# Fitting an antibody to a peptidylprolyl isomerase

The only arginine in this peptidylprolyl isomerase sits in a helix, right beside an aspartate. Around that charged pair lie the strands and loops of the site addressed here by an antibody Fv, made of a heavy chain (HC) and a light chain (LC). All structures and effects below come from computational prediction, and real binding may differ.

Target: MIEGTGASPTVSDTVEVHYHGTLTDGTVFDSSVDRGATIKFGLGQVIKGWQEGLAMMKEGGKATLVIPSELAYGDNGSGGAVPPGATLKFEVELFKVNP

Starting antibody: VH: QVQLPESGPRLVKPSETLSLTCSVSGESINRLILAWTWIRQHPGKGLEWIGNILHNGETNYSPSLKTRLTISIDTSKNQFYLRLNSATAADTAVYYCARGWIIHGLRGPYIGLMDVWGQGTTVTVSS VL: DIVMTQSPLSLPVTPGEPASISCRSSQSVNDSDGNNYLDWYLQKPGQSPQLLIYLASNRFSGVPDRFSGSGSGTYFTLKISRVEAEDVGVYYCMQSVHNTGTFGQGTKVEIK

The predicted pose of the binder on its target:
């Protein structure tokens, strides 16, 4: 975990990140790092675990988020790649708040 | 460098099956976060999305083509395939394969972001 | 089926001037999650299409910052702040909500 020095985002903010998401067995299910480009999200428009986790970060920071299914995709999962009940692990790097 | 050359017969007779191969190089096709996609472009026209296939064989098909369409994958050969039954002259087009990505949104996956395309291969359906 | 309608279909431009292309969907491409499942592609003459914008407003790696995307729900815009000669070609919007794709009919941008 690397603490950043800039602003912390709120749910009304847009964030620019790299992320690398794995299941508990290490299987990659989603990754901006693998795509080779950062992505911008409205923080209020992502899963709850991200909203909580990124709100604790500052610009320039890097963290590992371990998100239980209740704060992620729950019993429904997502697209076959995220099974029902899955706990998700994300490596997240926060580049900018409101880029 | 990831490359996606398309190959297969350039001339298909009406009522026969149009069959194409996309050979993936520079990357394993067996990746859970990717979607392998077919697109075509009729002469002088725009792009038409055909369908995609995931590493596990799961497919999504254009509703207009689904009754004639089979997309398949062979991870051991690093290839995926297009099969379109009962070809007609209306199937004459340039066919592209493309790599897409799965991004998990709040309620489900987004499958798009086609960042690598093949060069395209022209298929003519004619007697 | 979601129908994507682009406007204009033909857009002659002078280099250095701005350009704007719109894309309208018959149904919302915002899947109640706040994300808009809408991409933009450019097909330059004689080339395969290339990705410009994904999720309505994210510029793909290597795409010049003169390109920007905006919009939500059923109406989206691609803007080029200052058109360059290399920007000629056909621009397509594409929706991918609910795991199937549909392209718009294309907008041909050419130097007049």
């Amino acid at each position: 975990m690397i603490e950043g020095t800039g602003a912390s985002p709120t749910v009304s903010d847009t964030v620019e990140v790299h992320y690398h998401g794995t299941l508990t067995d290490g299987t990659v299910f989603d990754s901006s790092v693998d795509r080779g480009a950062t992505i911008k999200f409205g923080l209020g428009q992502v899963i709850k675990g991200w909203q909580e986790g990124l709100a604790m970060m500052k610009e320039g920071g890097k963290a590992t988020l371990v998100i239980p299914s209740e704060l992620a995709y729950g019993d429904n999962g997502s697209g076959g790649a995220v099974p029902p009940g899955a706990t998700l692990k994300f490596e997240v790097e926060l580049f900018k708040v409101n880029p | 460098q990831v490359q996606l050359p398309e190959s297969g017969p350039r001339l298909v007779k009406p009522s026969e099956t149009l069959s194409l191969t996309c050979s993936v190089s520079g990357e394993s096709i067996n990746r859970l976060i990717l979607a392998w996609t077919w697109i075509r472009q009729h002469p002088g026209k725009g792009l038409e999305w055909i369908g995609n296939i995931l590493h596990n064989g799961e497919t999504n098909y254009s509703p207009s083509l689904k009754t004639r369409l089979t997309i398949s994958i062979d991870t051991s050969k690093n290839q995926f395939y297009l099969r379109l039954n009962s070809a007609t002259a209306a199937d004459t087009a340039v066919y592209y394969c493309a790599r897409g990505w799965i991004i998990h949104g709040l309620r489900g996956p987004y499958i798009g972001l086609m960042d690598v395309w093949g060069q395209g291969t022209t298929v003519t359906v004619s007697s | 089926d979601i129908v994507m309608t682009q406007s204009p279909l033909s857009l002659p431009v002078t280099p250095g001037e701005p350009a704007s292309i719109s894309c309208r969907s018959s149904q919302s491409v915002n899947d109640s999650d706040g994300n808009n499942y809408l991409d933009w592609y450019l097909q330059k003459p004689g080339q395969s299409p290339q990705l410009l914008i994904y999720l309505a407003s994210n510029r793909f790696s290597g795409v010049p910052d003169r390109f920007s995307g905006s919009g939500s729900g059923t109406y989206f815009t691609l803007k080029i702040s200052r058109v360059e000669a290399e920007d000629v070609g056909v621009y397509y919007c594409m929706q991918s909500v609910h795991n199937t794709g549909t392209f718009g009919q294309g907008t041909k941008v050419e130097i007049k």

Numbering is sequential along each chain. Antibody residues carry HC or LC, and unlabelled residues belong to the target. Each design is built on the running best and compared with it, beginning with the starting antibody.

## HC H104P

HC H104, in CDR-H3, lies against F29, D30, S78 and V82. It hydrogen-bonds to S78 and the F29 backbone, and its own backbone bonds to D30 and Y73. Can proline stand in?

The swap is expected to hurt badly, and the antibody can no longer be placed reliably. Proline has neither a polar side chain nor a backbone NH, so it probably cannot sustain this network.

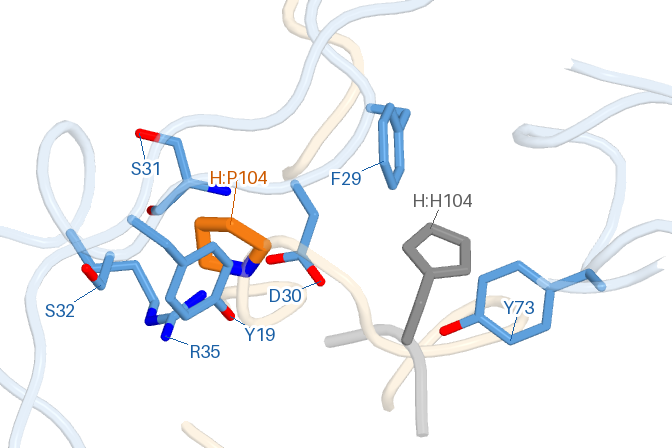
HC H104P is overlaid on the earlier pose near F29, D30 and Y73, with the old side chain gray, the new one orange and target residues blue. Each close-up shows one of several predicted models, with close polar atoms joined by dashes; only those that persist from model to model count as bonds in the text.

## HC I103N

Next door, HC I103 rests against R35. Would a polar side chain suit that arginine?

Asparagine is computed to be highly unfavorable, leaving the binding geometry uncertain. Arginine has a hydrocarbon stem beneath its charged tip, which isoleucine likely covers better than an amide does.

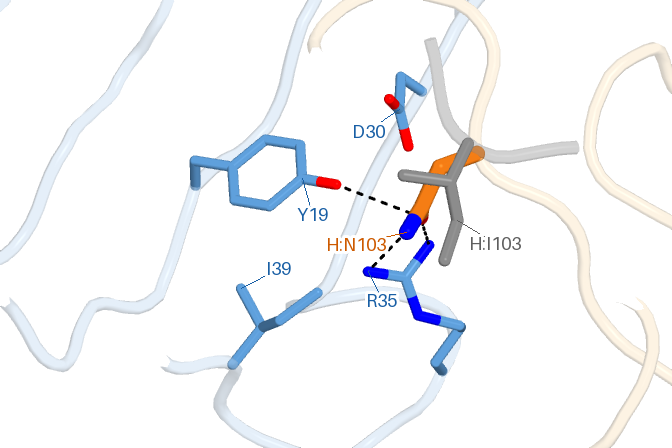
HC I103N is shown with Y19, D30, R35 and I39.

## HC L32I/H104D

HC L32, in CDR-H1, contacts T27 and A81, while HC H104 holds its network around F29 and D30. What do isoleucine and aspartate bring?

Together they are predicted to impair binding severely, and no dependable pose emerges. Aspartate would remove the ring and put negative charge near D30, though the share of each swap is unknown.

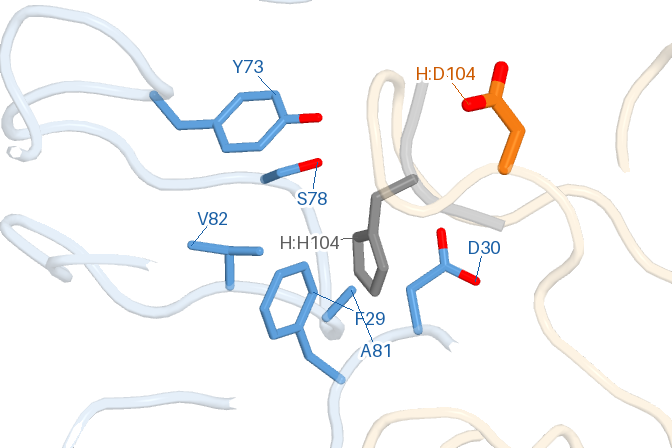
The HC H104D swap is shown among F29, D30, Y73 and S78.

## HC L32I/I33L

HC L32 meets T27 and A81, and HC I33 lies along V28, F29, D30 and D34. Does it matter if leucine and isoleucine trade places?

The exchange is expected to hurt, with the pose again in doubt. These residues are isomers, so branching and shape probably matter here beyond hydrophobicity.

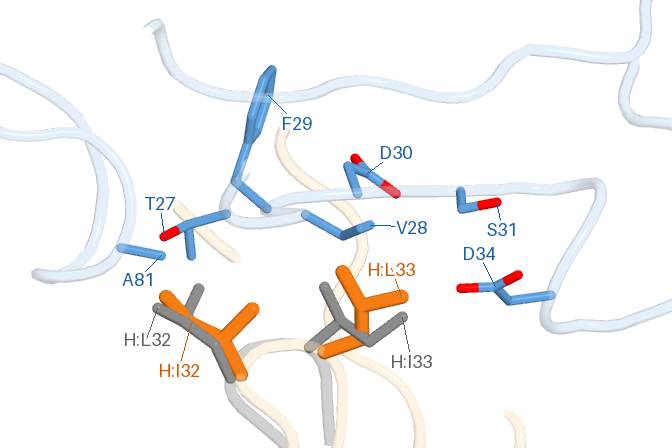
HC L32I/I33L is shown beside T27, V28, F29 and D34.

## HC L32P/I33T

The same pair, spanning the surface from A81 and T27 to D34, now becomes proline and threonine. How do smaller residues fare?

This design is predicted to improve binding and becomes the running best. HC P32 only grazes T27, V28, F29 and A81, while HC T33 keeps V28, F29 and D30 but lets go of D34. Added contact does not explain the gain. Proline may steady the loop, or threonine may suit the acidic surroundings, but neither is tested alone.

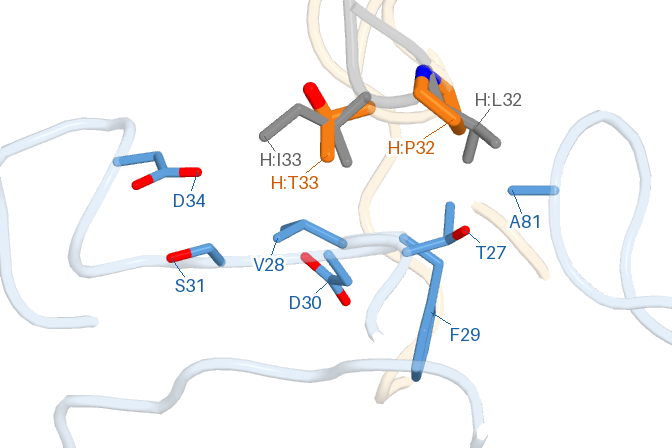
HC L32P/I33T is shown with T27, V28, F29, D30 and A81.

## HC T33H/I103V

HC T33 sits on V28, F29 and D30, and HC I103 on R35. What follows from enlarging the first and trimming the second?

The combination is computed to be unfavorable. HC H33 keeps its neighbors and adds a hydrogen bond to D34, but HC V103 merely brushes Y19, D30, R35 and I39. Looser packing may outweigh the new bond, although either swap could be responsible.

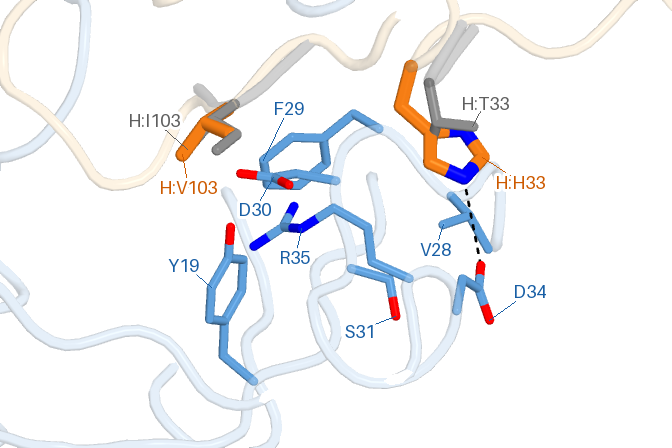
HC T33H/I103V is shown near F29, D30, D34 and R35.

## HC L54H

HC L54, in CDR-H2, makes only glancing contact with G80. Is histidine a better match for this loop?

The swap is expected to hurt. Histidine skims A81 instead and finds no hydrogen-bond partner on the target. Such faint contacts leave the loss unexplained.

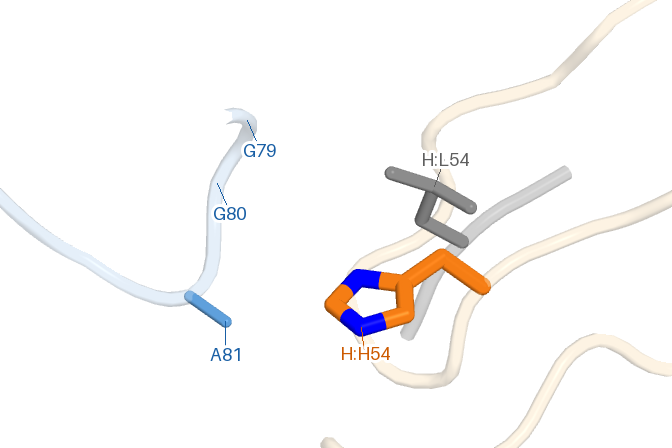
HC L54H is shown beside G79, G80 and A81.

## LC N35T

LC N35, in CDR-L1, leans on Q45 and hydrogen-bonds to its backbone. What happens with threonine?

Predicted binding is about unchanged, and the swap is not kept. Threonine loses the bond and hardly reaches Q45, while HC I103 and HC L106 gain contact with F41, perhaps compensating.

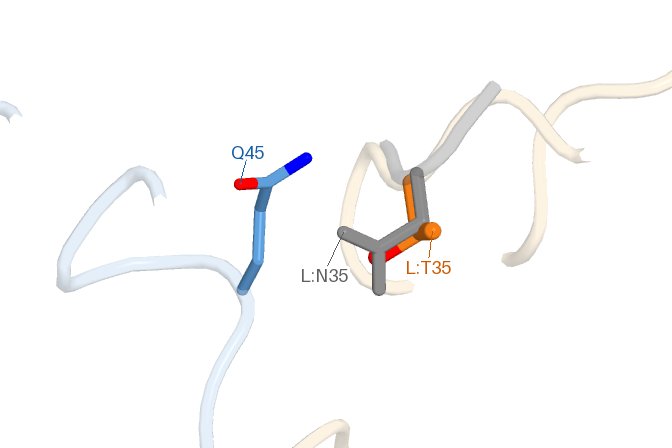
LC N35T is shown next to Q45.

## HC I103R

HC I103 still rests on R35, with D30 nearby. Can a long, charged side chain use this space?

Arginine is predicted to impair binding sharply, and the complex has no trustworthy arrangement. Repulsion from R35 may contribute, but neutral asparagine also fares poorly, suggesting a broader need for nonpolar packing.

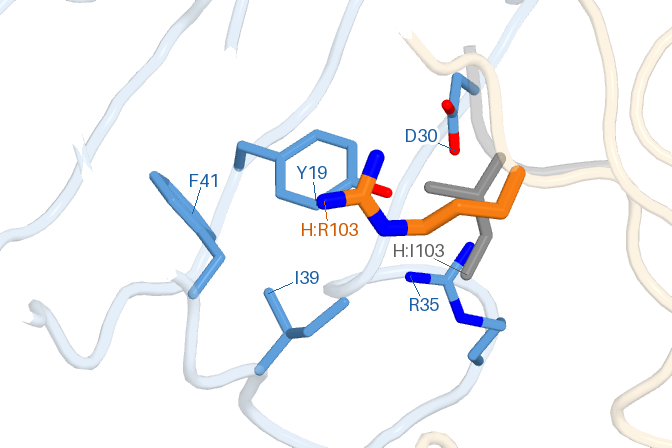
HC I103R is shown among Y19, D30, R35, I39 and F41.

## LC S61W

LC S61, in CDR-L2, lies just within reach of G36 and A37. Does a large ring change things?

Tryptophan is computed to be unfavorable. It touches the same residues just as lightly, so its hydrophobic surface may be left exposed with nothing gained.

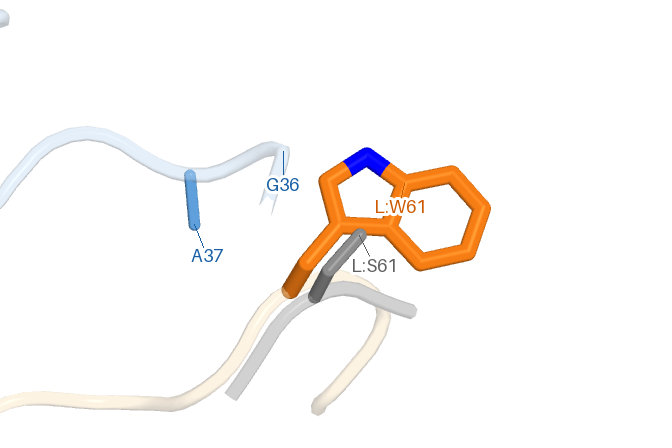
LC S61W is shown beside G36 and A37.

## LC D33S

LC D33, in CDR-L1, scarcely meets Q45. What does a small, neutral residue do here?

Serine is expected to help, and it joins the running best. LC S33 settles against Q45 and hydrogen-bonds to it through its own backbone. Shedding size and charge probably lets the loop approach more closely.

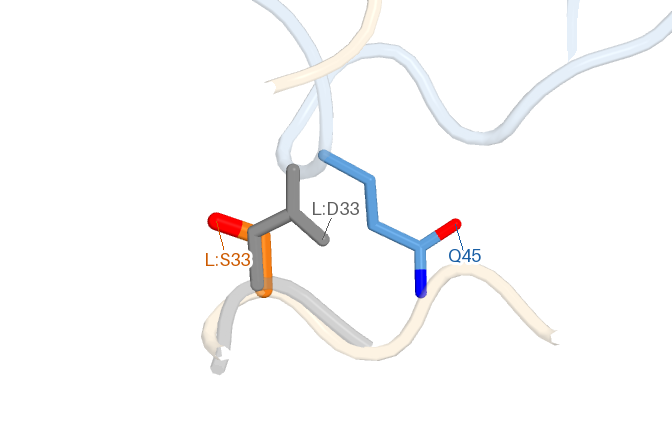
LC D33S is shown next to Q45.

## LC N58W

LC N58, in CDR-L2, lies against K40 and hydrogen-bonds to its backbone. How does tryptophan compare?

A large loss of binding is predicted. The ring contacts T14, K40 and F41, but the bond to K40 disappears, and LC S33 and LC G34 lose theirs to Q45. HC R107 gains a backbone bond to Q45, apparently too little to offset a displaced light chain.

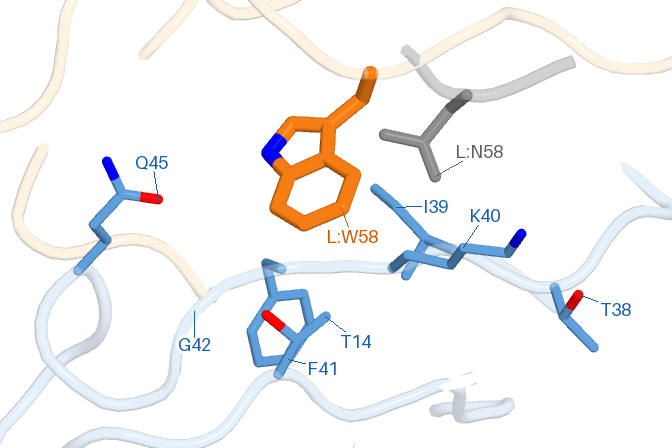
LC N58W is shown with T14, K40, F41 and Q45.

## HC N56S/W101N

HC N56, in CDR-H2, brushes G80, while HC W101, in CDR-H3, covers D34 and R35. What comes of shrinking both?

The pair is expected to hurt greatly. HC S56 still brushes G80, but HC N101 retains only R35. New contacts with G79 and I39 appear elsewhere, and LC S33 loses its bond to Q45. The missing ring is a plausible cause, though this design cannot separate the swaps.

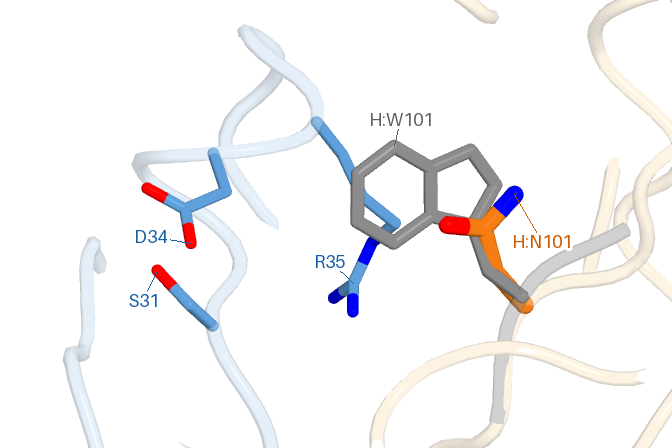
The HC W101N swap is shown with S31, D34 and R35.

## HC L113W

HC L113, also in CDR-H3, presses on R35. Would tryptophan suit this spot?

It is computed to be unfavorable. HC W113 contacts both R35 and I39, and HC I103 also reaches I39, but the bonds from LC S33 to Q45 and LC N58 to K40 are lost. The added bulk may nudge the light chain out of position.

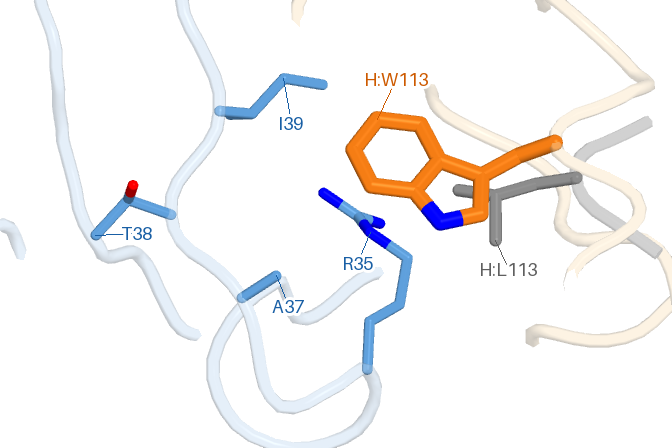
HC L113W is shown with R35, A37, T38 and I39.

## HC L113I

What if that leucine against R35 becomes isoleucine instead?

The change is computed to be roughly neutral, so leucine stays. R35 remains covered, HC P32 gains A81, and HC H104 trades packing with Y73 and V82 for A81. LC S33 loses its bond here too, so that loss alone is unlikely to explain the result with tryptophan.

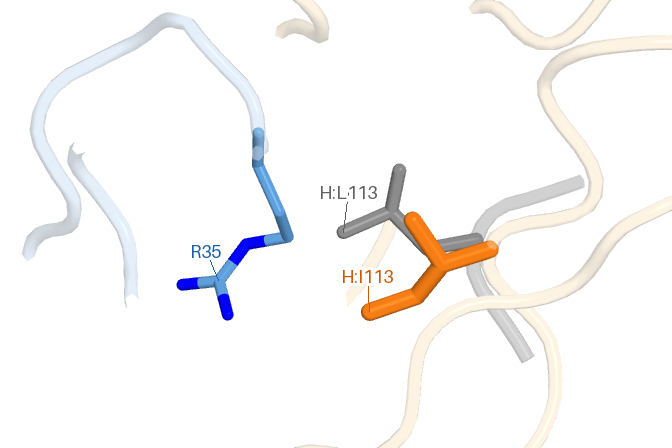
HC L113I is shown next to R35.

## HC W101H

HC W101 spans D34 and R35. Can a smaller aromatic ring do the same job?

Histidine is predicted to impair binding. It keeps R35 but loses D34, as asparagine does, while HC P32 gains A81. Tryptophan's breadth probably matters for covering both helix residues.

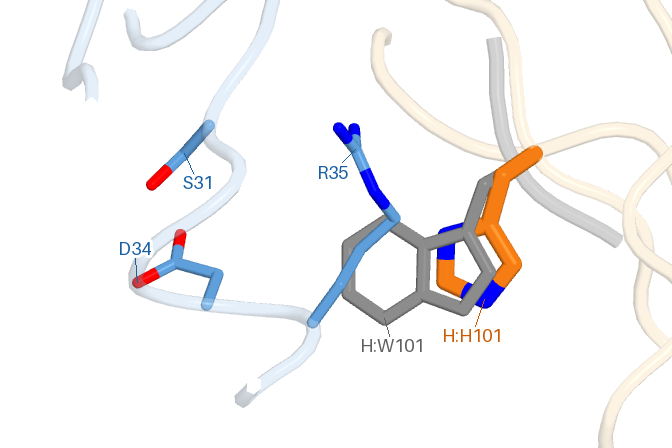
HC W101H is shown with S31, D34 and R35.

## HC G105L

HC G105, in CDR-H3, uses its backbone to hydrogen-bond to D30, Y73 and the backbone of I47. What happens when it acquires a side chain?

Leucine is expected to help greatly, giving a new running best. It nestles among Y19, F41, V46, I47, W50 and F90 while preserving the bonds to D30 and Y73. The I47 bond goes, as does one from HC L106 to Y73, and HC P32 and HC H104 gain contact with A81. Filling a hydrophobic pocket that glycine leaves empty likely outweighs the losses.

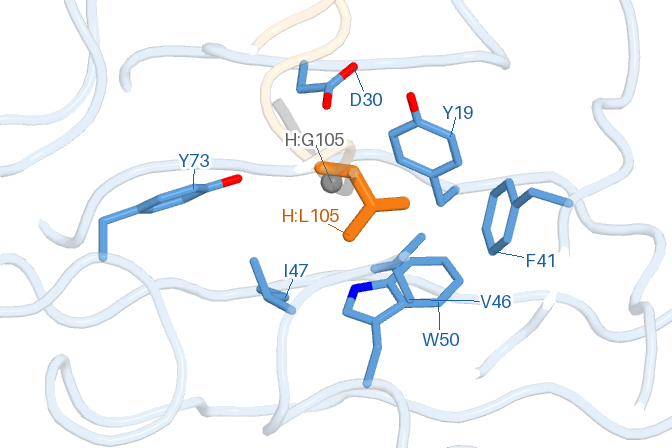
HC G105L is shown among Y19, F41, V46, I47 and W50.

## The resulting antibody

The best design overall carries HC L32P/I33T/G105L and LC D33S. It is predicted to bind far better than the starting antibody, with a confidently modelled interface.

Final antibody: VH: QVQLPESGPRLVKPSETLSLTCSVSGESINRPTLAWTWIRQHPGKGLEWIGNILHNGETNYSPSLKTRLTISIDTSKNQFYLRLNSATAADTAVYYCARGWIIHLLRGPYIGLMDVWGQGTTVTVSS VL: DIVMTQSPLSLPVTPGEPASISCRSSQSVNDSSGNNYLDWYLQKPGQSPQLLIYLASNRFSGVPDRFSGSGSGTYFTLKISRVEAEDVGVYYCMQSVHNTGTFGQGTKVEIK

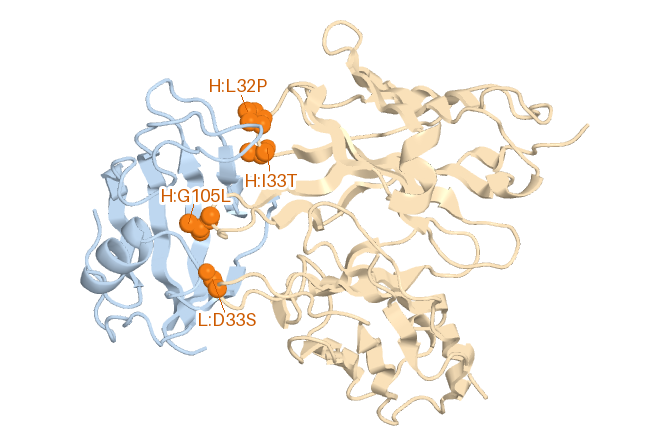
The final complex is shown with the target pale blue, the antibody pale orange and the changed side chains as orange spheres.

## What this target wants

The predictions favor a hydrophobic side chain in the pocket lined by Y19, F41, V46, I47, W50 and F90. Leucine at HC 105, the only replacement tried there, supplies it while keeping backbone bonds to D30 and Y73. Beside it, they favor histidine at HC 104, lying against F29 and bonding to S78.

Around D34 and R35, the preference is for broad, largely nonpolar cover: tryptophan at HC 101, isoleucine at HC 103, and leucine or isoleucine at HC 113. HC R31 adds a salt bridge to D34, though it is never varied. Along T27 to D30, proline and threonine at HC 32 and 33 are favored as a pair.

On the light chain, the predictions favor compact polar residues, with serine at LC 33 against Q45 and asparagine at LC 58 bonding to the K40 backbone. They argue against proline at HC 104, polar or charged residues at HC 103, smaller residues at HC 101, histidine at HC 54, and tryptophan at LC 58, LC 61 or HC 113. Added bulk is computed to pay off where a pocket can receive it without disturbing the key hydrogen bonds.